# Mutating a minibinder against a Gammaproteobacteria macro domain-containing protein

The target was a macro domain-containing protein from Gammaproteobacteria.

Target sequence: MHFELVQGDLFESSEEGILLTIDGASKGMEGNLARRFARLNPDAWEEVEYEIRYPMPLGTAKLYEIPPDTGCKYKYCFIASTLNHLDVLSDQNKLKVQSSAFRQVLSLAQAHHVRSVSTAILVGGWRIELCTAFAQMVNTYTNAIQTSTSLPRVNVYIMDQNEHEKLIAFTKEYYPNAQVLERSVKII

Starting binder sequence: QVDVTLELTILEYFANGHIKNSEAAEKLIAKVEANIGEFDKDQKSQADDLMKKLKKLLEEAAKKKQ

Modelled complex:
Amino acid sequence: MHFELVQGDLFESSEEGILLTIDGASKGMEGNLARRFARLNPDAWEEVEYEIRYPMPLGTAKLYEIPPDTGCKYKYCFIASTLNHLDVLSDQNKLKVQSSAFRQVLSLAQAHHVRSVSTAILVGGWRIELCTAFAQMVNTYTNAIQTSTSLPRVNVYIMDQNEHEKLIAFTKEYYPNAQVLERSVKII
Amino acid sequence: QVDVTLELTILEYFANGHIKNSEAAEKLIAKVEANIGEFDKDQKSQADDLMKKLKKLLEEAAKKKQ
């Protein structure tokens, strides 16, 4: 089991599954990740979006197999509902929604034998503070280890150099057992 | 500025027993206690519960070295 922060472009990743977040209230409310995925993989997105049933409750996730004839390099797409534009949430409730969605992604990956998952930091449309959002993902993954024998490897991508440096400093302060590598940090 | 949400999030990680470093855990407790005036009522209750759990883990780790 493996949780790693990687400096790089999420859409250049090589993991088996990719995690995309949406506003689950209605169709056409794609977040930035889903919108960029759709531009890069239009046939794959058409297949996945057709299967999404709205409304998708906050804090839920679903797994979709991507047909290989779409030319998409990912075999799986996880869709997580992390925003409803009609709701106002406290910071703590935003984190509960985020952790619930991410926990379901981990459960689905385990159940379907997905070995590796690419994701961004799940700041959501609410723009949870970067280090807080990352820390909550670490908490969710670490808690899942306590109840699971086979979780996917999770690679969390951050492209911006300043944000990556902020997370490295944060990691050194709060995750003393983390392994600092050339272009990444292995938290677990 | 004190980021209360961040401190609670990290405190939860430590309180769940993922600490390998008692010094880091004690530093975090001291930081949360110094900042407790910035926490609202529910946040204080949450922080107190997590700190109790973490202090118990530190006591158990200290006994293990004996």
């Amino acid at each position: 089991m493996h949780f790693e922060l990687v400096q790089g472009d999420l859409f250049e990743s090589s993991e088996e599954g990719i995690l995309l977040t949406i506003d689950g209230a209605s169709k056409g409310m794609e977040g930035n990740l889903a919108r960029r995925f759709a531009r890069l993989n239009p046939d794959a997105w058409e297949e996945v979006e057709y299967e999404i049933r709205y409304p998708m409750p906050l804090g839920t996730a679903k797994l979709y197999e991507i047909p290989p004839d779409t030319g998409c390099k990912y075999k799986y797409c996880f869709i997580a509902s992390t925003l409803n534009h009609l709701d106002v949430l406290s910071d703590q409730n935003k984190l509960k929604v985020q952790s619930s969605a991410f926990r379901q992604v981990l459960s689905l990956a385990q159940a379907h034998h997905v070995r590796s998952v690419s994701t961004a930091i799940l700041v959501g449309g609410w723009r949870i503070e970067l280090c807080t959002a990352f820390a909550q993902m670490v908490n969710t993954y670490t808690n899942a280890i306590q109840t699971s024998t086979s979780l996917p490897r999770v690679n969390v991508y951050i492209m911006d150099q300043n944000e990556h440096e902020k997370l490295i400093a944060f990691t050194k302060e709060y995750y003393p057992n983390a392994q600092v590598l050339e272009r990444s940090v292995k938290i677990i | 500025q004190v980021d209360v949400t961040l401190e609670l999030t990290i405190l939860e990680y430590f309180a769940n027993g993922h600490i390998k470093n008692s010094e880091a855990a004690e530093k975090l407790i001291a930081k949360v206690e110094a900042n407790i005036g910035e926490f609202d009522k529910d946040q204080k209750s949450q922080a107190d519960d997590l700190m109790k759990k973490l202090k118990k883990l530190l006591e158990e780790a200290a006994k293990k070295k004996q």

Every structure and binding effect here came from a prediction model, so treat them as plausible estimates, not measurements.

## Step 1: Y13H

The Y13H variant was predicted to be less able to bind the target, so the starting design remained the template. Tyr13, in the binder's first helix, packed against the target's Val138, Asn139, Thr142 and Tyr175. Histidine reached the same residues, and binder Ile19 picked up a contact with Tyr175. The smaller, more polar ring presumably covered this partly hydrophobic patch less well.

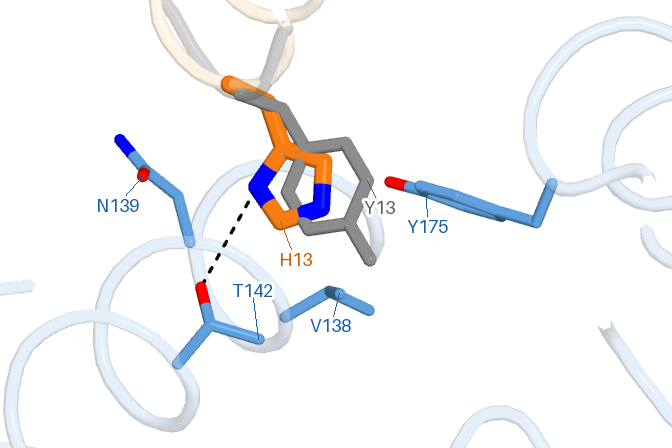
Y13H beside target residues Val138, Asn139, Thr142 and Tyr175, with the old side chain in gray, the new one in orange and the target's residues in blue. Each close-up shows one of several predicted models, with close polar atoms joined by dashes; the text follows the consensus of the predictions, so the two can differ.

## Step 2: I10F, K20S and Q46Y

Together, I10F, K20S and Q46Y made for a much weaker binder in the model, and all were dropped. Ile10, in helix 1, had rested on the target's Phe170 and Tyr174. Lys20 in the following loop only grazed target Asn177, as Gln46 in helix 3 did target Gln92. The variant could not be docked with confidence. Phenylalanine may have been too bulky for position 10, but no mutation was tested alone.

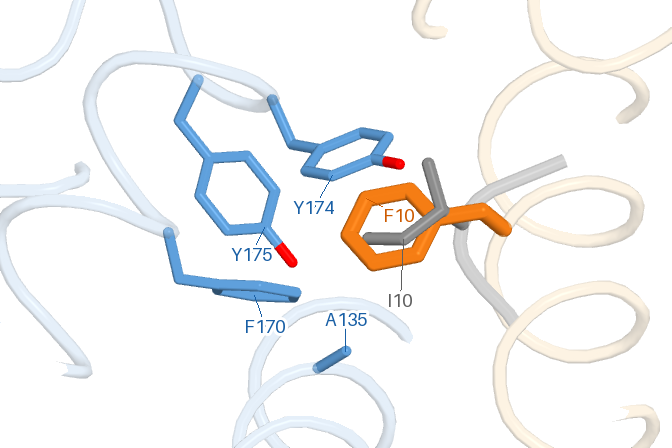
I10F with target residues Ala135, Phe170, Tyr174 and Tyr175.

## Step 3: K20P

In the K20P variant, predicted recognition of the target was greatly improved, and it became the template. Where lysine had brushed the target's Asn177, proline packed against its Pro176. Binder Thr5 also settled onto target Leu95. Proline restricts the backbone and offers a compact nonpolar ring, so it probably both steadied the loop and suited the neighboring target proline.

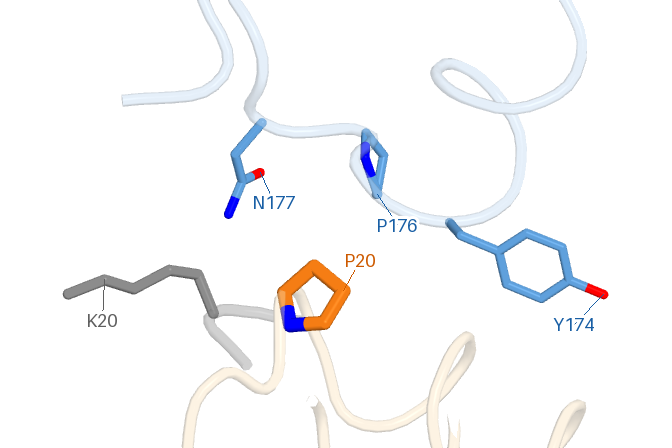
K20P with target residues Tyr174, Pro176 and Asn177.

## Step 4: T9D

For T9D, the computed result was a large loss of binding, and the template was kept. Thr9, in helix 1, had packed against the target's Ala135 and Gln136, with a backbone hydrogen bond to its Asn139. With aspartate, the model found no reliable binding arrangement. A carboxylate is costly to take out of water, and this uncharged patch likely offered little in return.

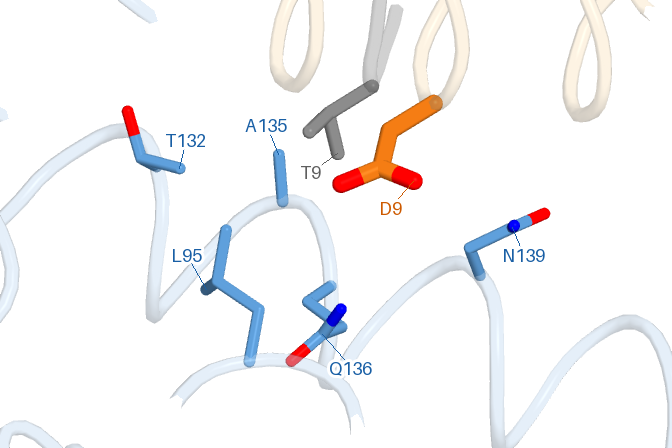
T9D with target residues Leu95, Thr132, Ala135, Gln136 and Asn139.

## Step 5: P20T

With P20T, the binder was predicted to hold the target less tightly, so proline stayed. Threonine packed on the target's Asn177 instead of Pro176, and binder Thr5 lost its packing on Leu95. The binder's Phe14 and Asn21 gained contacts with target Tyr174 and Pro176, respectively, but these apparently did not make up for losing the rigid ring.

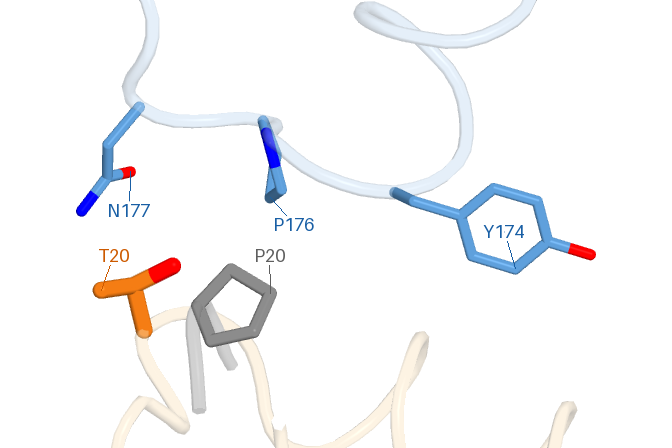
P20T with target residues Tyr174, Pro176 and Asn177.

## Step 6: L28R

The L28R variant was expected to be about as able to bind as the template, and was not adopted. Leu28, in helix 2, had only skimmed the target's Tyr174. Arginine packed against that tyrosine, hydrogen-bonded to it and formed a salt bridge with target Glu173. Elsewhere, binder Asn16 gained a hydrogen bond to target Asn143, while binder Ile10 lost its packing on Phe170. The polar gains may simply have offset the hydrophobic loss.

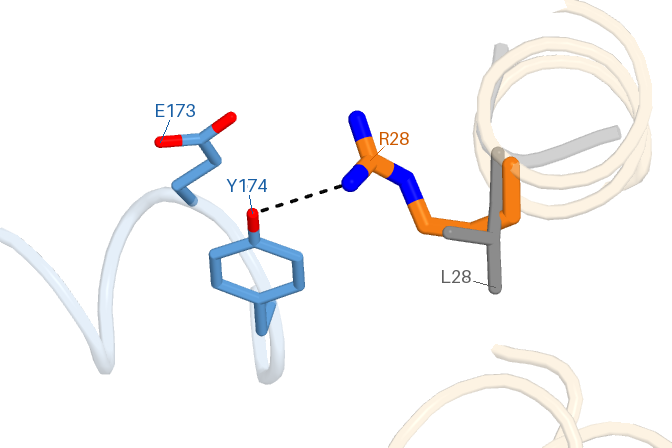
L28R with target residues Glu173 and Tyr174.

## Step 7: Y13H

Y13H, now on the Pro20 template, again gave a weaker predicted binder and was set aside. Histidine kept tyrosine's packing on the target's Asn139, Thr142 and Tyr175 and added a hydrogen bond to Asn139, but no longer reached Val138. Binder Asn16 also gained hydrogen bonds to target Asn143 and Gln146. Both histidine results suggested that a broad aromatic surface mattered more here than extra polar contacts.

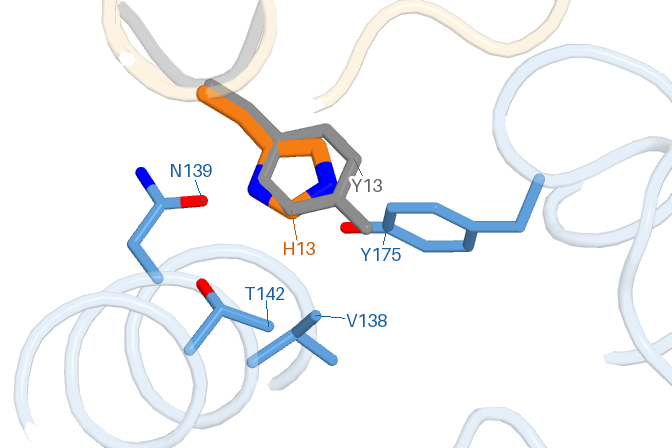
Y13H with target residues Val138, Asn139, Thr142 and Tyr175.

## Step 8: T5S, T9P and I10L

With T5S, T9P and I10L, modelled recognition was far poorer than in the template, which was retained. All three sat in helix 1. Ser5 loosened threonine's contact with the target's Leu95, while Leu10 took over isoleucine's packing on Phe170 and Tyr174. Pro9 still lay against target Ala135 and Gln136 but lost the backbone hydrogen bond to Asn139. Binder Tyr13 also slipped off Asn139, while binder Glu12 engaged that residue and Asn143. Proline tends to distort helices, making it the natural suspect, though it was not isolated.

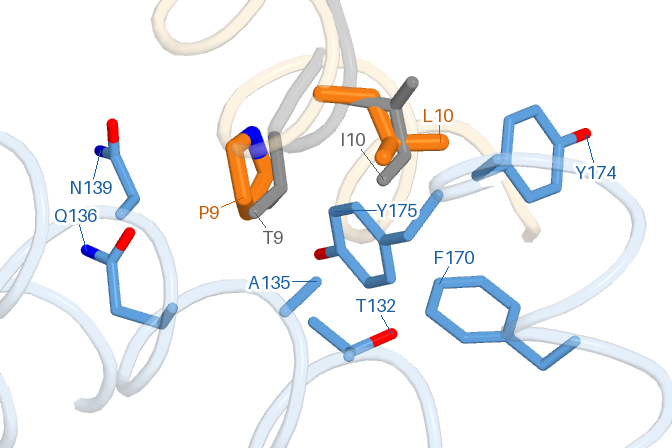
T9P and I10L with target residues Thr132, Ala135, Gln136, Asn139, Phe170, Tyr174 and Tyr175.

## Step 9: A24V

For A24V, the prediction was a gain in binding, and this variant became the template. Ala24, in helix 2, had made no consistent contact with the target. Valine lightly touched the target's Glu173 and Pro176, and binder Leu6 gained packing on Cys131. The added methyl groups may have filled a small gap at the edge of the interface.

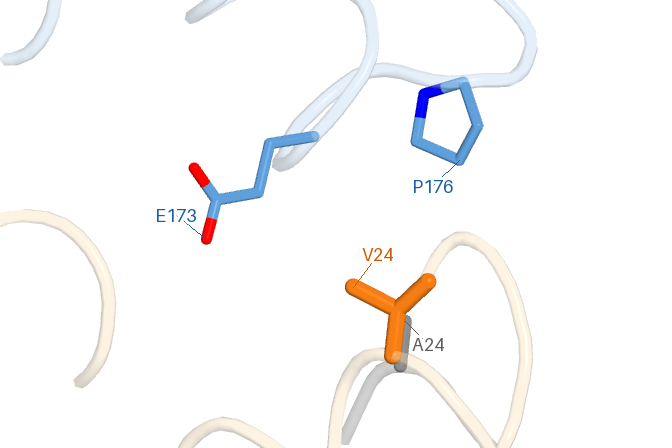
A24V with target residues Glu173 and Pro176.

## Step 10: Y13L, P20Q and Q43L

With Y13L, P20Q and Q43L, the modelled binder gripped the target far less tightly, and none was kept. Leu13 retained most of tyrosine's partners but missed the target's Val138, and binder Thr9 lost its backbone hydrogen bond to Asn139. Gln20 preserved proline's contacts with target Pro176 and Asn177 and added Tyr175. In helix 3, Leu43 packed on target Gln92, which glutamine had only grazed. Binder Val24 also gained packing on Tyr174 and Pro176. Losing both the aromatic ring and the loop's rigidity plausibly outweighed these additions, although the blame could not be divided.

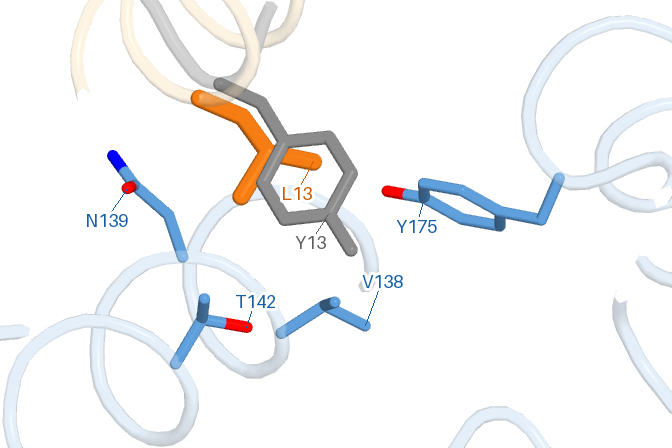
Y13L with target residues Val138, Asn139, Thr142 and Tyr175.

## Step 11: T5S, I10L and H18N

The variant carrying T5S, I10L and H18N was predicted to be better able to bind, and became the template. Leu10 occupied isoleucine's place on the target's Phe170 and Tyr174. Ser5 and the loop residue Asn18 made lighter contact than their predecessors, the former with target Leu95 and Thr132, the latter with Thr142. Meanwhile, binder Asp3 gained a hydrogen bond to Thr132, and binder Val24 packed on Tyr174.

The smaller side chains may have let the binder seat better, but no single mutation could be credited. Since T5S and I10L also appeared in step 8, T9P now looked more likely to have caused that loss.

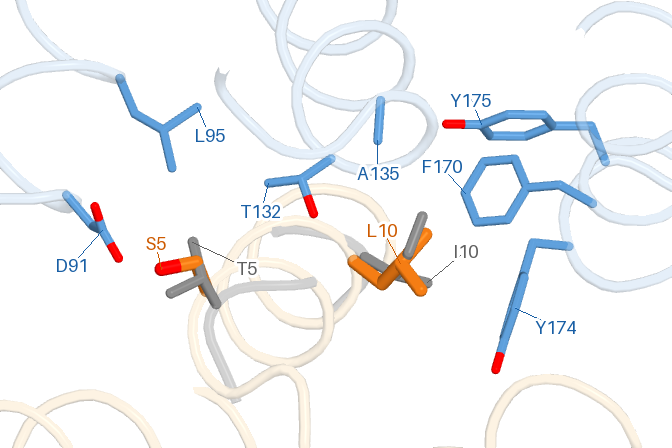
I10L and T5S with target residues Asp91, Leu95, Thr132, Ala135, Phe170, Tyr174 and Tyr175.

## Step 12: T9V, S22P and A61I

T9V, S22P and A61I gave a roughly equal binder in the model, so the template stood. Valine, similar in shape to threonine, kept the packing on the target's Ala135 and Gln136 and the backbone hydrogen bond to Asn139. This suggested that the hydroxyl of Thr9 was dispensable. Binder positions 22 and 61, in helices 2 and 3, made no lasting target contact before or after.

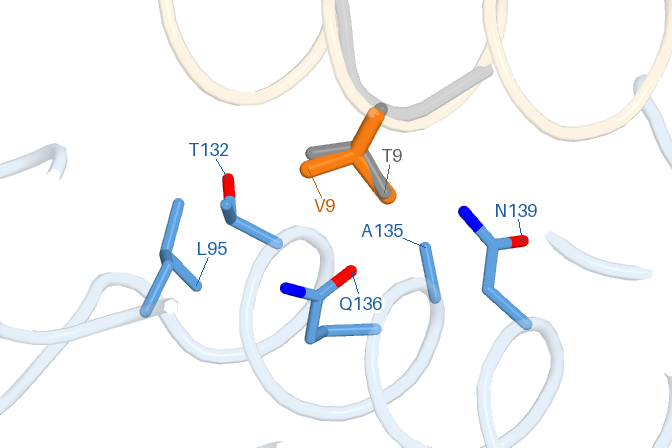
T9V with target residues Leu95, Thr132, Ala135, Gln136 and Asn139.

## Step 13: L6F

In the L6F variant, predicted recognition was far poorer, and leucine was retained. Leu6, in helix 1, packed on the target's Thr132 and Phe170. Phenylalanine kept those contacts and extended to Tyr174, but Lys31 in the binder's second helix lost both its salt bridge to Glu173 and its hydrogen bond to Tyr174. The larger ring probably crowded a site that leucine already filled.

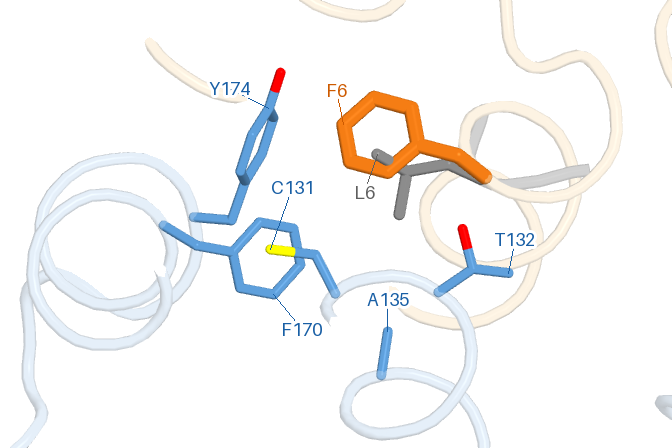
L6F with target residues Cys131, Thr132, Ala135, Phe170 and Tyr174.

## Step 14: V24A

For V24A, the computed outcome was a loss of binding, so valine stayed. Val24 had packed on the target's Tyr174, whereas alanine made no stable contact. Binder Phe14 also lost its packing on Tyr174, and Lys31 its salt bridge to target Glu173. This reversal of step 9 supported the idea that valine helped hold the binder around that tyrosine.

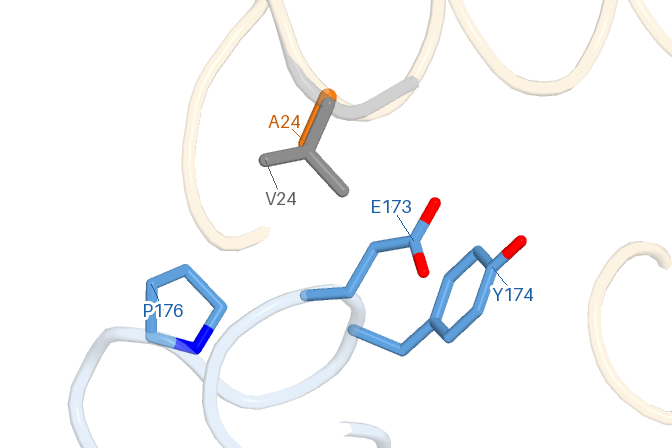
V24A with target residues Glu173, Tyr174 and Pro176.

## Step 15: E12D

With E12D, the binder was predicted to bind about as tightly, and the template was unchanged. At this helix 1 position, either acidic side chain only brushed the target's Asn139, so length seemed to matter little. The salt bridge from binder Lys31 to target Glu173 disappeared without evident cost, suggesting that its loss alone did not explain the previous two results.

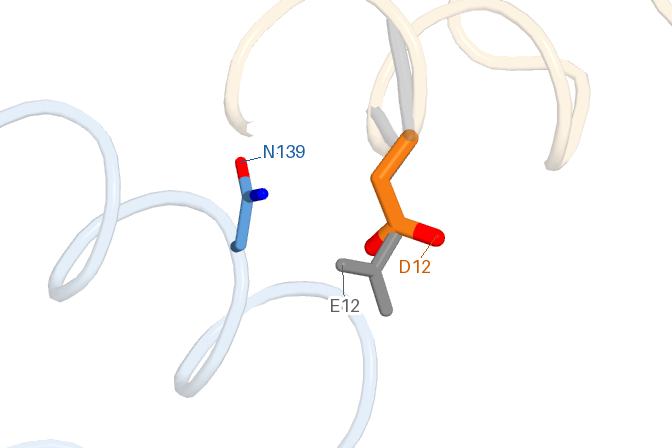
E12D with target residue Asn139.

## Step 16: E59A

The E59A variant was expected to bind about as well as the template, and was not carried forward. Neither glutamate nor alanine at this helix 3 position made steady contact with the target. Binder Asn16 gained a hydrogen bond to target Asn143, again with no apparent benefit.

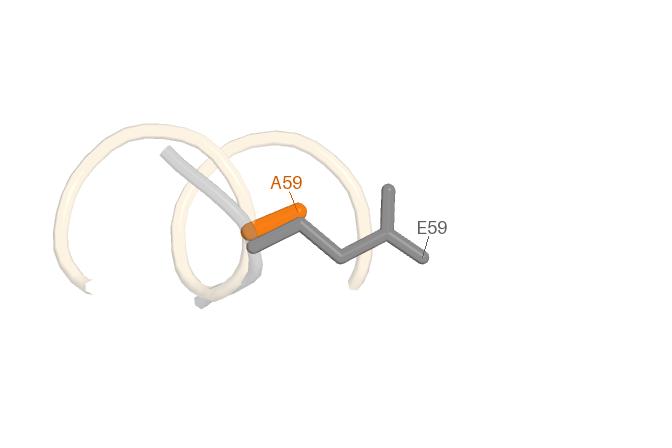
E59A, with no target residue near enough to be drawn.

## Step 17: S5G, F14L and P20G

S5G, F14L and P20G produced a much weaker predicted binder and were discarded. Gly5 lost serine's light contacts with the target's Asp91 and Leu95, and Leu14, in helix 1, gave up phenylalanine's packing on Tyr174. Gly20 left target Pro176 and merely grazed Asn177, although binder Asn21 moved onto Pro176. Lost packing and glycine's flexibility could both have contributed, but the mutations were not separated.

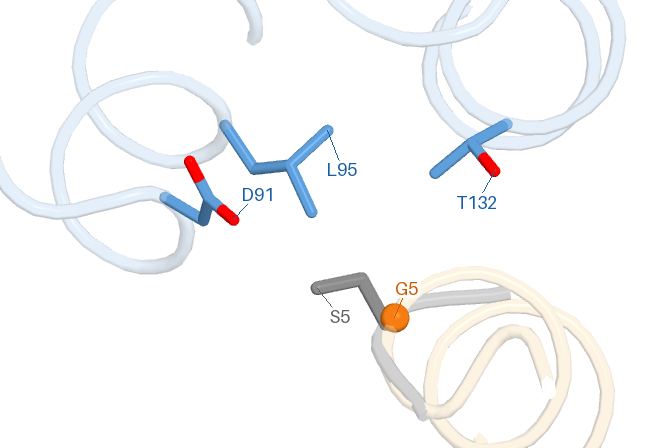
S5G with target residues Asp91, Leu95 and Thr132.

## The final design

The best design came from step 11 and carried T5S, I10L, H18N, K20P and A24V. It was predicted to bind far better than the start, with a confidently modelled interface.

Final binder sequence: QVDVSLELTLLEYFANGNIPNSEVAEKLIAKVEANIGEFDKDQKSQADDLMKKLKKLLEEAAKKKQ

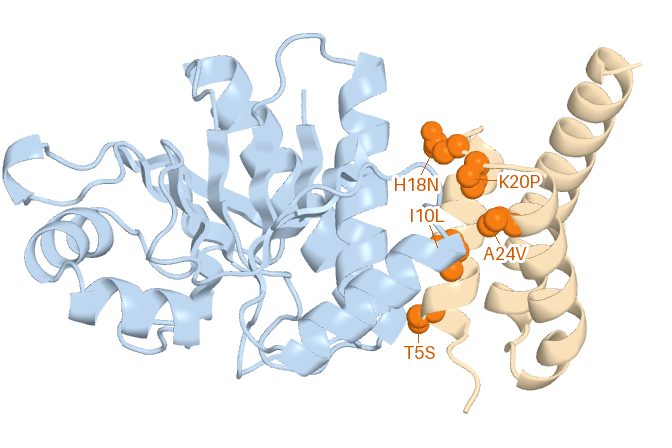
The final complex, with the target in pale blue, the binder in pale orange and side chains that differ from the start as orange spheres.

## What this target wants from a binder

The predictions favored a helix presenting well-fitted, uncharged side chains. On the binder, that meant leucine at position 6 against target Thr132 and Phe170, threonine or valine at 9 against Ala135 and Gln136, and leucine or isoleucine at 10 against Phe170 and Tyr174. Tyrosine was preferred at 13, spanning target Val138, Asn139, Thr142 and Tyr175.

They also favored proline at binder position 20 against target Pro176, and valine at 24, which joined Phe14 on target Tyr174. Polar contacts from binder Asp3 to Thr132 and from Lys31 to Glu173 and Tyr174 completed the interface, but extra hydrogen bonds and salt bridges were no guarantee of improvement.

The model disfavored phenylalanine at binder position 6, aspartate at 9, histidine at 13, alanine at 24 and the tested replacements for Pro20. Proline at 9, phenylalanine at 10 and leucine at 13 or 14 also looked risky, though they were seen only alongside other mutations.